Client: The target is a plastocyanin/azurin family copper-binding protein from Halovivax sp. TS33.

Target sequence: MESRRYALRTIAVAALGGIAGCQGLAGQGSTNDEVDIRAGPRGHLEYDPEELTVSVGDTVVWGFPSENHNVCCVPADSDLADLPAGTEPFASYGDGEPLETVESGETYEHTFDVPGTYVYVCTPHEGAGMTGTVEVRDPAE

Starting minibinder: QREFSREEMREQWELFEEYAKEEYGVDEVDDLSMEELAEAIYKFIEQEFGPVRLDVEKYVKKYFQFDKKIVFRYILRKFAAQ

How does the binder sit?

Consultant: Binder Phe66, in a loop, rests against target Asn68, Leu99, Thr101 and Pro124. Tyr63 from the binder's third helix and Ile70 and Tyr74 from its fourth also gather around that leucine. Arginines and lysines on the first and fourth helices pair with the target's acidic Asp77, Asp79 and Glu97. All structures and binding outcomes here are computed, not measured.

Client: What does F66Y+K69E do? Binder Phe66 covers the target's Leu99 patch, and Lys69 forms a salt bridge with target Asp79.

Consultant: Predicted binding is greatly reduced, and no reliable pose emerges. The added hydroxyl may fit poorly, or the glutamate may be repelled by the acidic surface.

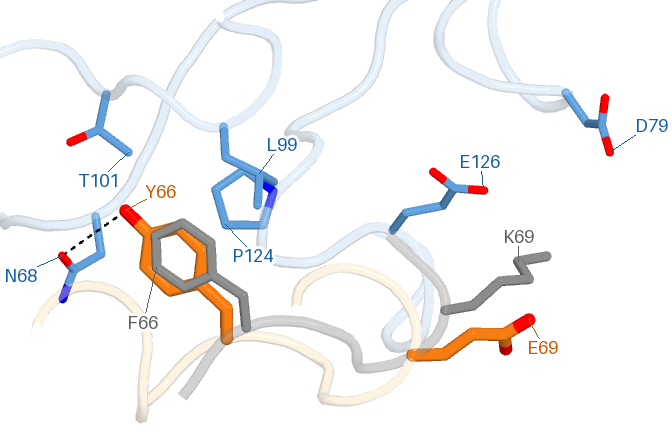
F66Y+K69E, with old side chains gray, new ones orange, and target residues including Asp79, Leu99 and Pro124 blue. The close-ups each come from a single predicted structure, whose polar contacts are dashed; the text follows the consensus of the predictions, so the two can differ.

Client: And K69E+I70V? Besides that same lysine, it replaces binder Ile70, which touches target Leu99, Thr123 and Glu126.

Consultant: Predicted binding is essentially unchanged, so the starting design remains the current lead. Glu69 has no lasting partner, Val70 still meets target Leu99 and Glu126, and binder Arg73 gains a bridge to the latter. Since K69E is tolerated here, suspicion for the previous loss shifts toward F66Y.

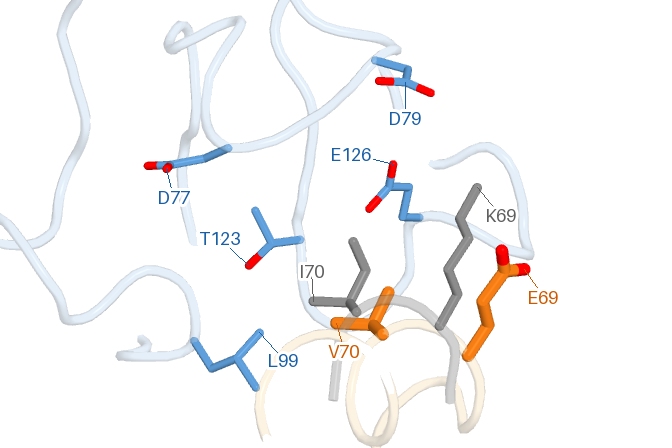
K69E+I70V beside target Asp79, Leu99, Thr123 and Glu126.

Client: What about F66A+R73A? It removes the ring over target Leu99 and the fourth-helix arginine that hydrogen-bonds to the backbone of target Ala76.

Consultant: Predicted affinity falls sharply, leaving the binder's placement uncertain. Alanine probably cannot cover the patch as a ring does, though either edit could be responsible.

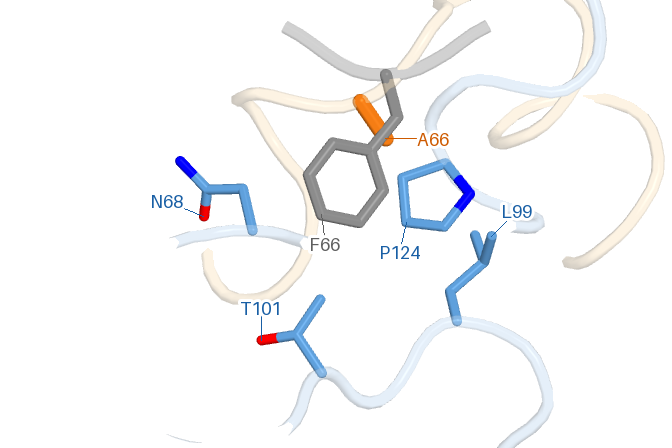
F66A with target Asn68, Leu99, Thr101 and Pro124.

Client: R73H+K78N changes that arginine again, along with binder Lys78, the salt-bridge partner of target Glu97.

Consultant: This variant is a poorer predicted binder, with no dependable pose. Removing two long, positive side chains plausibly weakens attraction to the acidic loops.

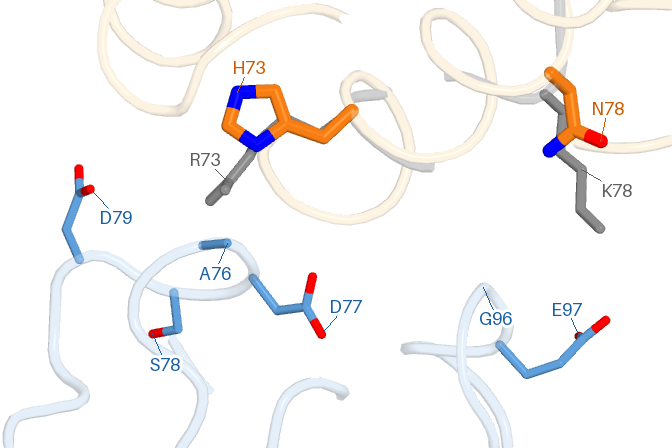
R73H+K78N near target Ala76, Asp79 and Glu97.

Client: How does M9L fare? Met9, in the binder's first helix, has no consistent contact with the target.

Consultant: Predicted binding is improved, making this the current lead. Leu9 grazes target Ala76, binder Arg6 gains a hydrogen bond to the backbone of target Pro75, and binder Arg77 loses its bond to target Ala76. These small shifts do not clearly explain the gain.

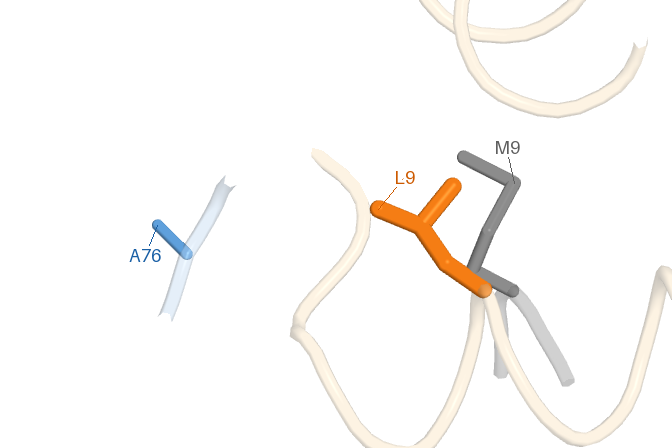
M9L next to target Ala76.

Client: With Leu9 carried forward, what does Y63M do? Binder Tyr63 leans on target Leu99.

Consultant: It brings a large predicted loss, and the binder has no trustworthy placement. This single edit shows that the tyrosine matters, perhaps because a rigid ring supports the cluster around target Leu99 better than flexible methionine.

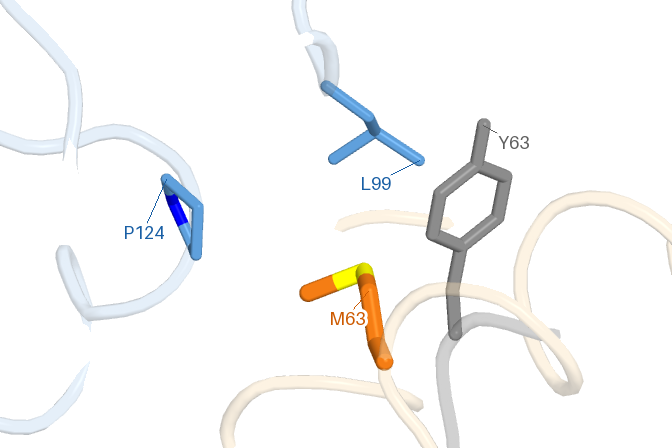
Y63M with target Leu99 and Pro124.

Client: And R6V+Y74W? Binder Arg6 bridges to target Asp79 and bonds to that loop's backbone, while binder Tyr74 lies against target Pro98 and Leu99.

Consultant: The pair is predicted to diminish binding. Val6 merely contacts target Ala76, whereas Trp74 keeps the packing and adds a bond to the backbone of target Gly96. Lost polar contacts, including binder Arg73's bond to target Ala76, may outweigh that addition.

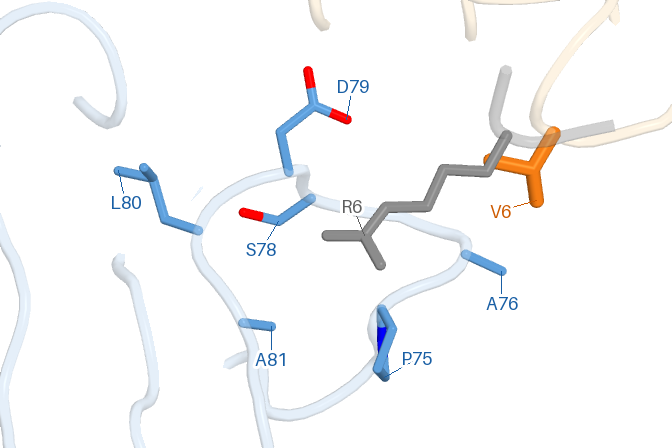
R6V beside target Pro75, Ala76, Ser78 and Asp79.

Client: R6N+R73Q swaps two binder arginines, both bridging to target Asp79 in the current lead, for neutral amides.

Consultant: Predicted affinity falls. Asn6 hydrogen-bonds to target Pro75 and Asp79, but Gln73 finds no stable partner, and binder Lys69 loses its bridge to Asp79 too. Neutral hydrogen bonds apparently do not make up the difference here.

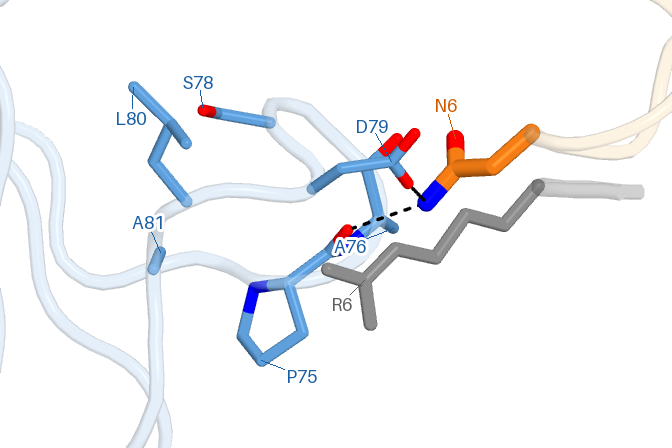
R6N with target Pro75, Ala76, Ser78 and Asp79.

Client: What about R6F+D67G? Binder Arg6 holds the target's Asp79 loop, and Asp67, in the binder's loop, bonds to the backbones of target Pro124 and Gly127.

Consultant: This is a predicted gain and becomes the current lead. Phe6 lies along target Ala76 through Asp79, and Gly67 keeps the backbone bond to target Pro124. Binder Lys69 loses its salt bridges, but binder Arg73 picks up target Asp77 and Glu126, and binder Arg77 regains target Ala76. Broad packing may substitute for charge pairing, though neither edit can be credited alone.

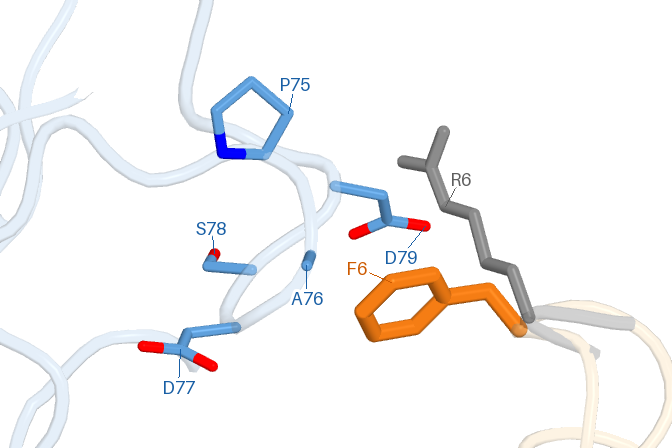
R6F against target Pro75 through Asp79, with the old binder laid onto the new pose.

Client: From there, G67D+I70N restores the aspartate where glycine bonds to target Pro124, and replaces binder Ile70, now only brushing target Leu99, Thr123, Pro124 and Glu126.

Consultant: Predicted affinity rises, and both edits are carried forward. Asn70 hydrogen-bonds to target Glu126 and the backbone of Thr123. Asp67 regains target Gly127 despite sitting near the like charge of Glu126, and binder Lys69 and Arg73 bridge to target Asp79 again. Trading a loose nonpolar contact for hydrogen bonds probably suits this polar edge, although the restored aspartate may contribute.

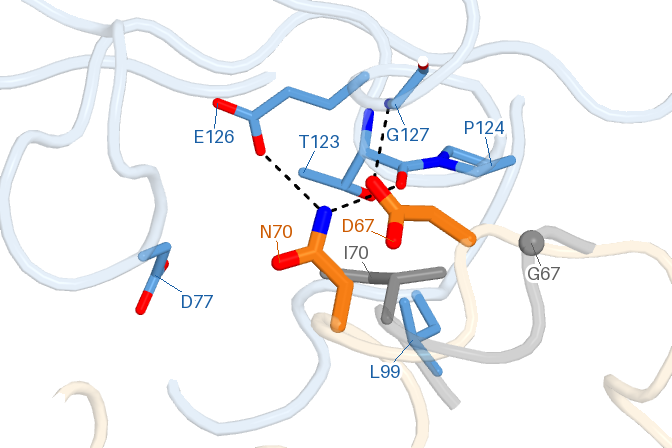
G67D+I70N with target Thr123, Pro124, Glu126 and Gly127.

Client: How about N70S+R77A? Binder Asn70 makes those new bonds, and Arg77, on the same helix, holds target Asp77 and the backbone of Ala76.

Consultant: Predicted binding is strongly reduced. Ser70 preserves the asparagine's hydrogen bonds, whereas Ala77 no longer engages the target, so the missing arginine is the likelier cause.

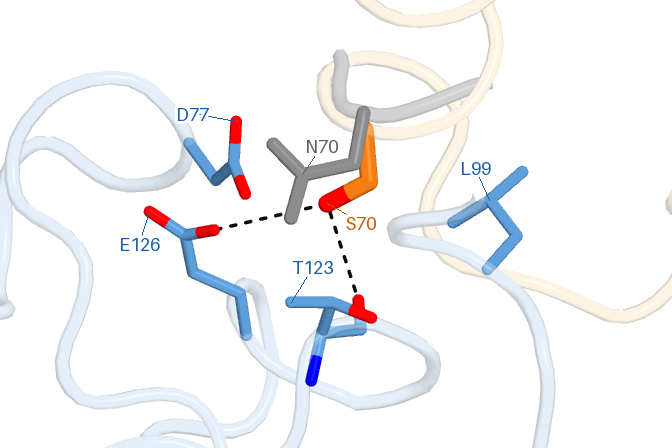
N70S near target Asp77, Leu99, Thr123 and Glu126.

Client: What does F6K do, where the binder's ring lies along target Ala76 through Asp79?

Consultant: Predicted affinity stays about level, and the current lead keeps Phe6. Lys6 hydrogen-bonds to the backbones of target Pro75 and Ser78, suggesting that this loop accepts either polar bonds or nonpolar packing.

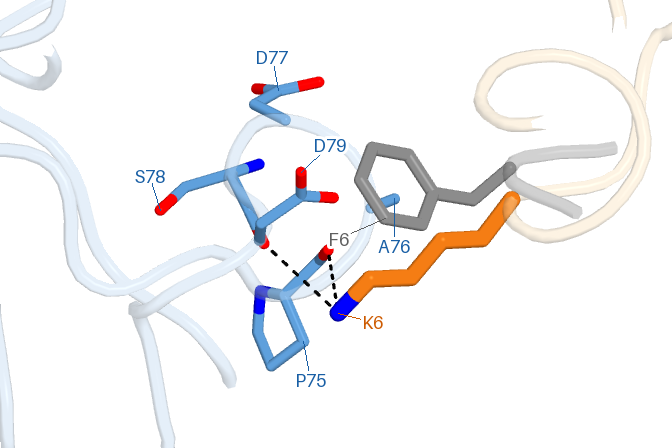
F6K alongside target Pro75 through Asp79.

Client: F66A+N70Y takes the ring off the target's Leu99 patch and puts one where binder Asn70 bonds to target Thr123 and Glu126.

Consultant: It is a far poorer predicted binder, without a credible pose. Tyrosine may crowd the polar edge, and the result echoes the earlier variant containing F66A.

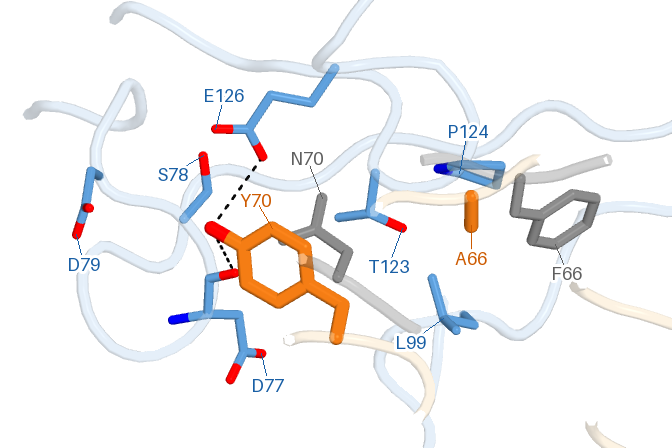
F66A+N70Y with target Leu99, Thr123, Pro124 and Glu126.

Client: And F66M+K78Y? This changes the same binder ring and the lysine paired with target Glu97.

Consultant: The predicted loss is large, and the contacts cannot be assigned reliably. Methionine is nonpolar but may lack the flat shape the patch needs, and removing the lysine's charge could add to the cost.

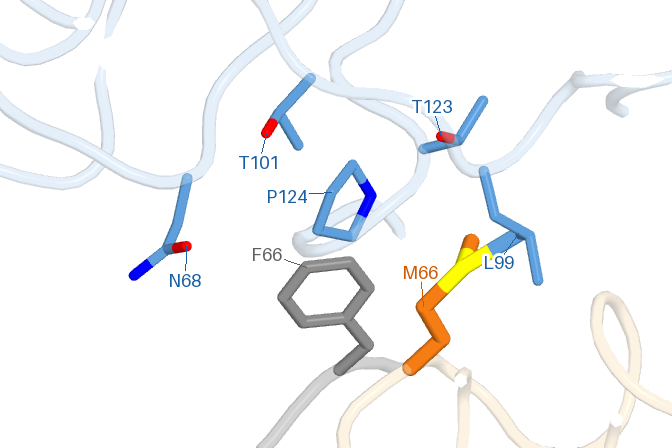
F66M among target Asn68, Leu99, Thr101 and Pro124.

Client: What about F6Y+K78Q? Binder Phe6 rests on the target's Asp79 loop, and the partner of target Glu97 changes again.

Consultant: Predicted binding is reduced. Tyr6 touches target Ala76 and hydrogen-bonds to Asp79, while Gln78 only skims target Gly96. Given the tolerance of F6K, the lost salt bridge seems the likelier explanation, though it is not isolated.

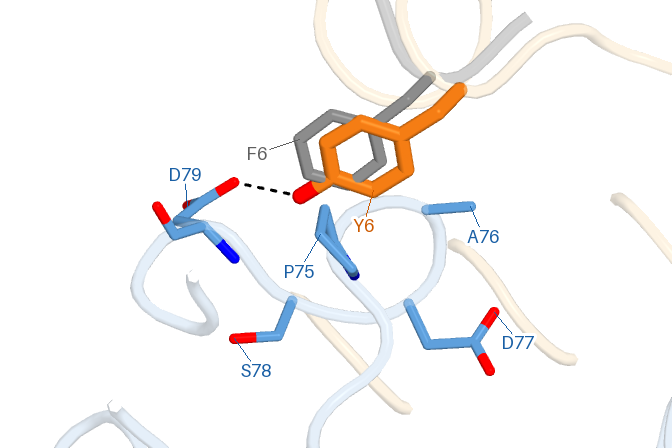
F6Y beside target Pro75 through Asp79.

Client: And F6L alone, replacing the ring on that same target loop?

Consultant: Predicted binding is about unchanged, so Phe6 stays. Leu6 makes only glancing contact with target Pro75, Ala76, Ser78 and Asp79, which implies that an aromatic ring is not essential here.

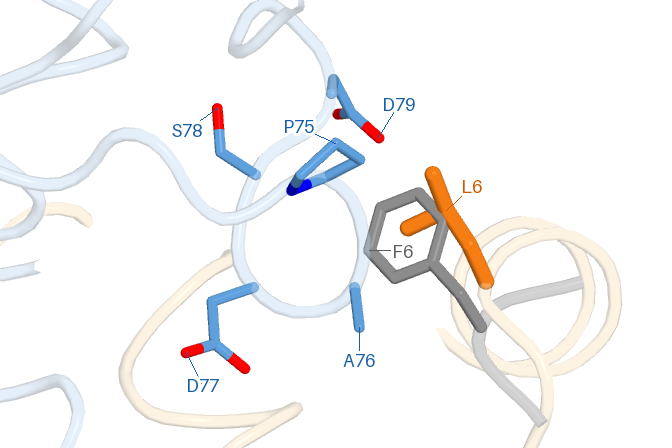
F6L with target Pro75 through Asp79.

Client: How does Y74D+R77L fare? Binder Tyr74 bonds to target Glu97 and covers Pro98 and Leu99, while binder Arg77 holds target Ala76 and Asp77.

Consultant: Predicted affinity falls steeply. Asp74 retains only target Pro98, and Leu77 makes no lasting contact. The pair sheds packing and a salt bridge while adding negative charge near an acidic loop, all plausible costs.

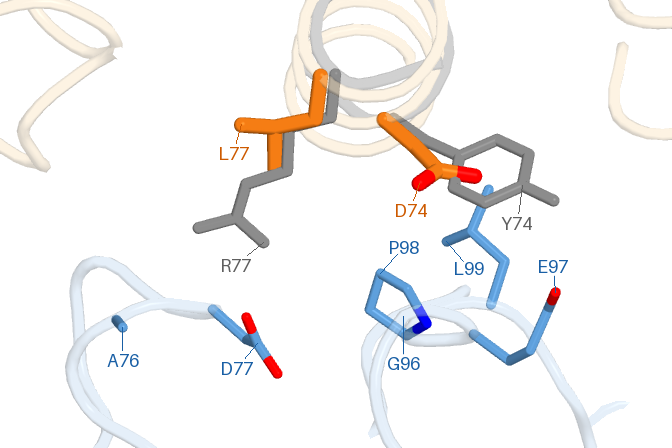
Y74D+R77L near target Asp77, Glu97, Pro98 and Leu99.

Client: What does K69P do? Binder Lys69 lies against target Asp79 and pairs with its charge.

Consultant: It is predicted to diminish binding. Pro69 loses that contact, but so does glutamate in the tolerated K69E+I70V variant. Proline may therefore also disturb the backbone early in the fourth helix.

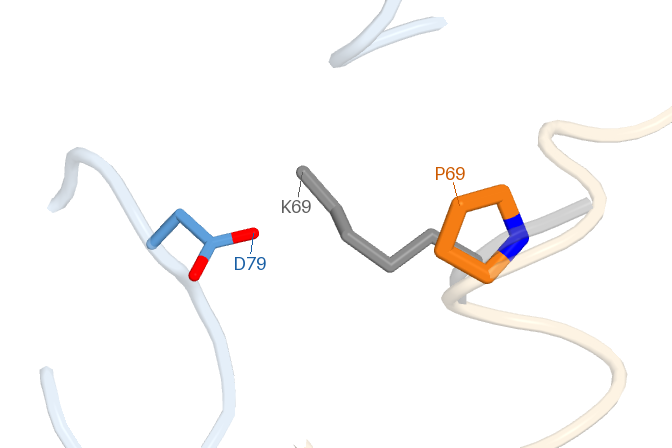
K69P opposite target Asp79.

Client: And D67I? Binder Asp67 bonds to the backbones of target Pro124 and Gly127, close to the negative Glu126.

Consultant: Predicted binding is greatly reduced, with no convincing pose despite the removal of a like charge. Aspartate and glycine both readily adopt turn conformations, so bulky, branched isoleucine may distort the binder's loop.

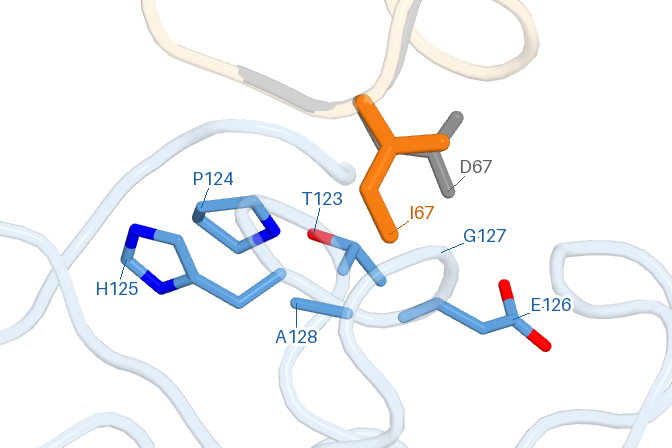
D67I near target Pro124, Glu126 and Gly127, with the variant laid onto the earlier design's pose.

Client: Which design is best overall?

Consultant: The one carrying R6F+M9L+I70N, with binder Asp67 restored. It is a far better predicted binder than the start, and its interface is modelled with confidence.

Final sequence: QREFSFEELREQWELFEEYAKEEYGVDEVDDLSMEELAEAIYKFIEQEFGPVRLDVEKYVKKYFQFDKKNVFRYILRKFAAQ

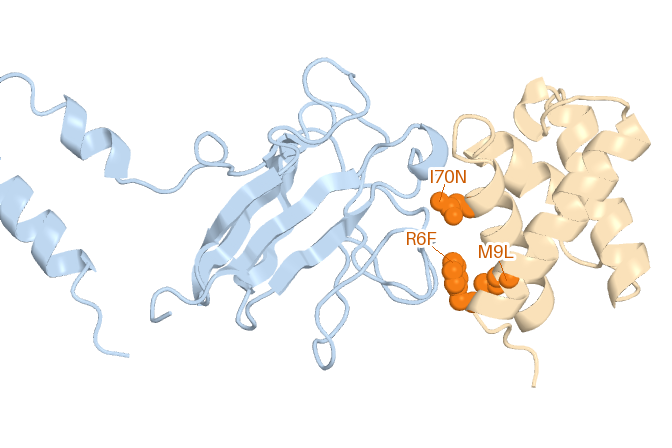
The whole final complex, with the target pale blue, the binder pale orange, and side chains that differ from the start as orange spheres.

Client: What does this target want from a binder?

Consultant: The predictions favor aromatic rings around target Leu99, supplied by binder Tyr63, Phe66 and Tyr74, though only Tyr63 is tested alone. Beside them, they favor a small hydrogen-bonding residue such as asparagine at binder position 70, facing target Thr123 and Glu126, and aspartate or glycine at binder position 67, whose backbone meets target Pro124.

Paired edits suggest keeping long, positive side chains at binder positions 73, 77 and 78, facing target Asp79, Asp77 and Glu97. In the binder's first helix, leucine is preferred to methionine at position 9, while position 6 accepts phenylalanine, leucine or lysine. The predictions argue against replacing the central rings, stripping those positive charges, or putting isoleucine at binder position 67 or proline at 69.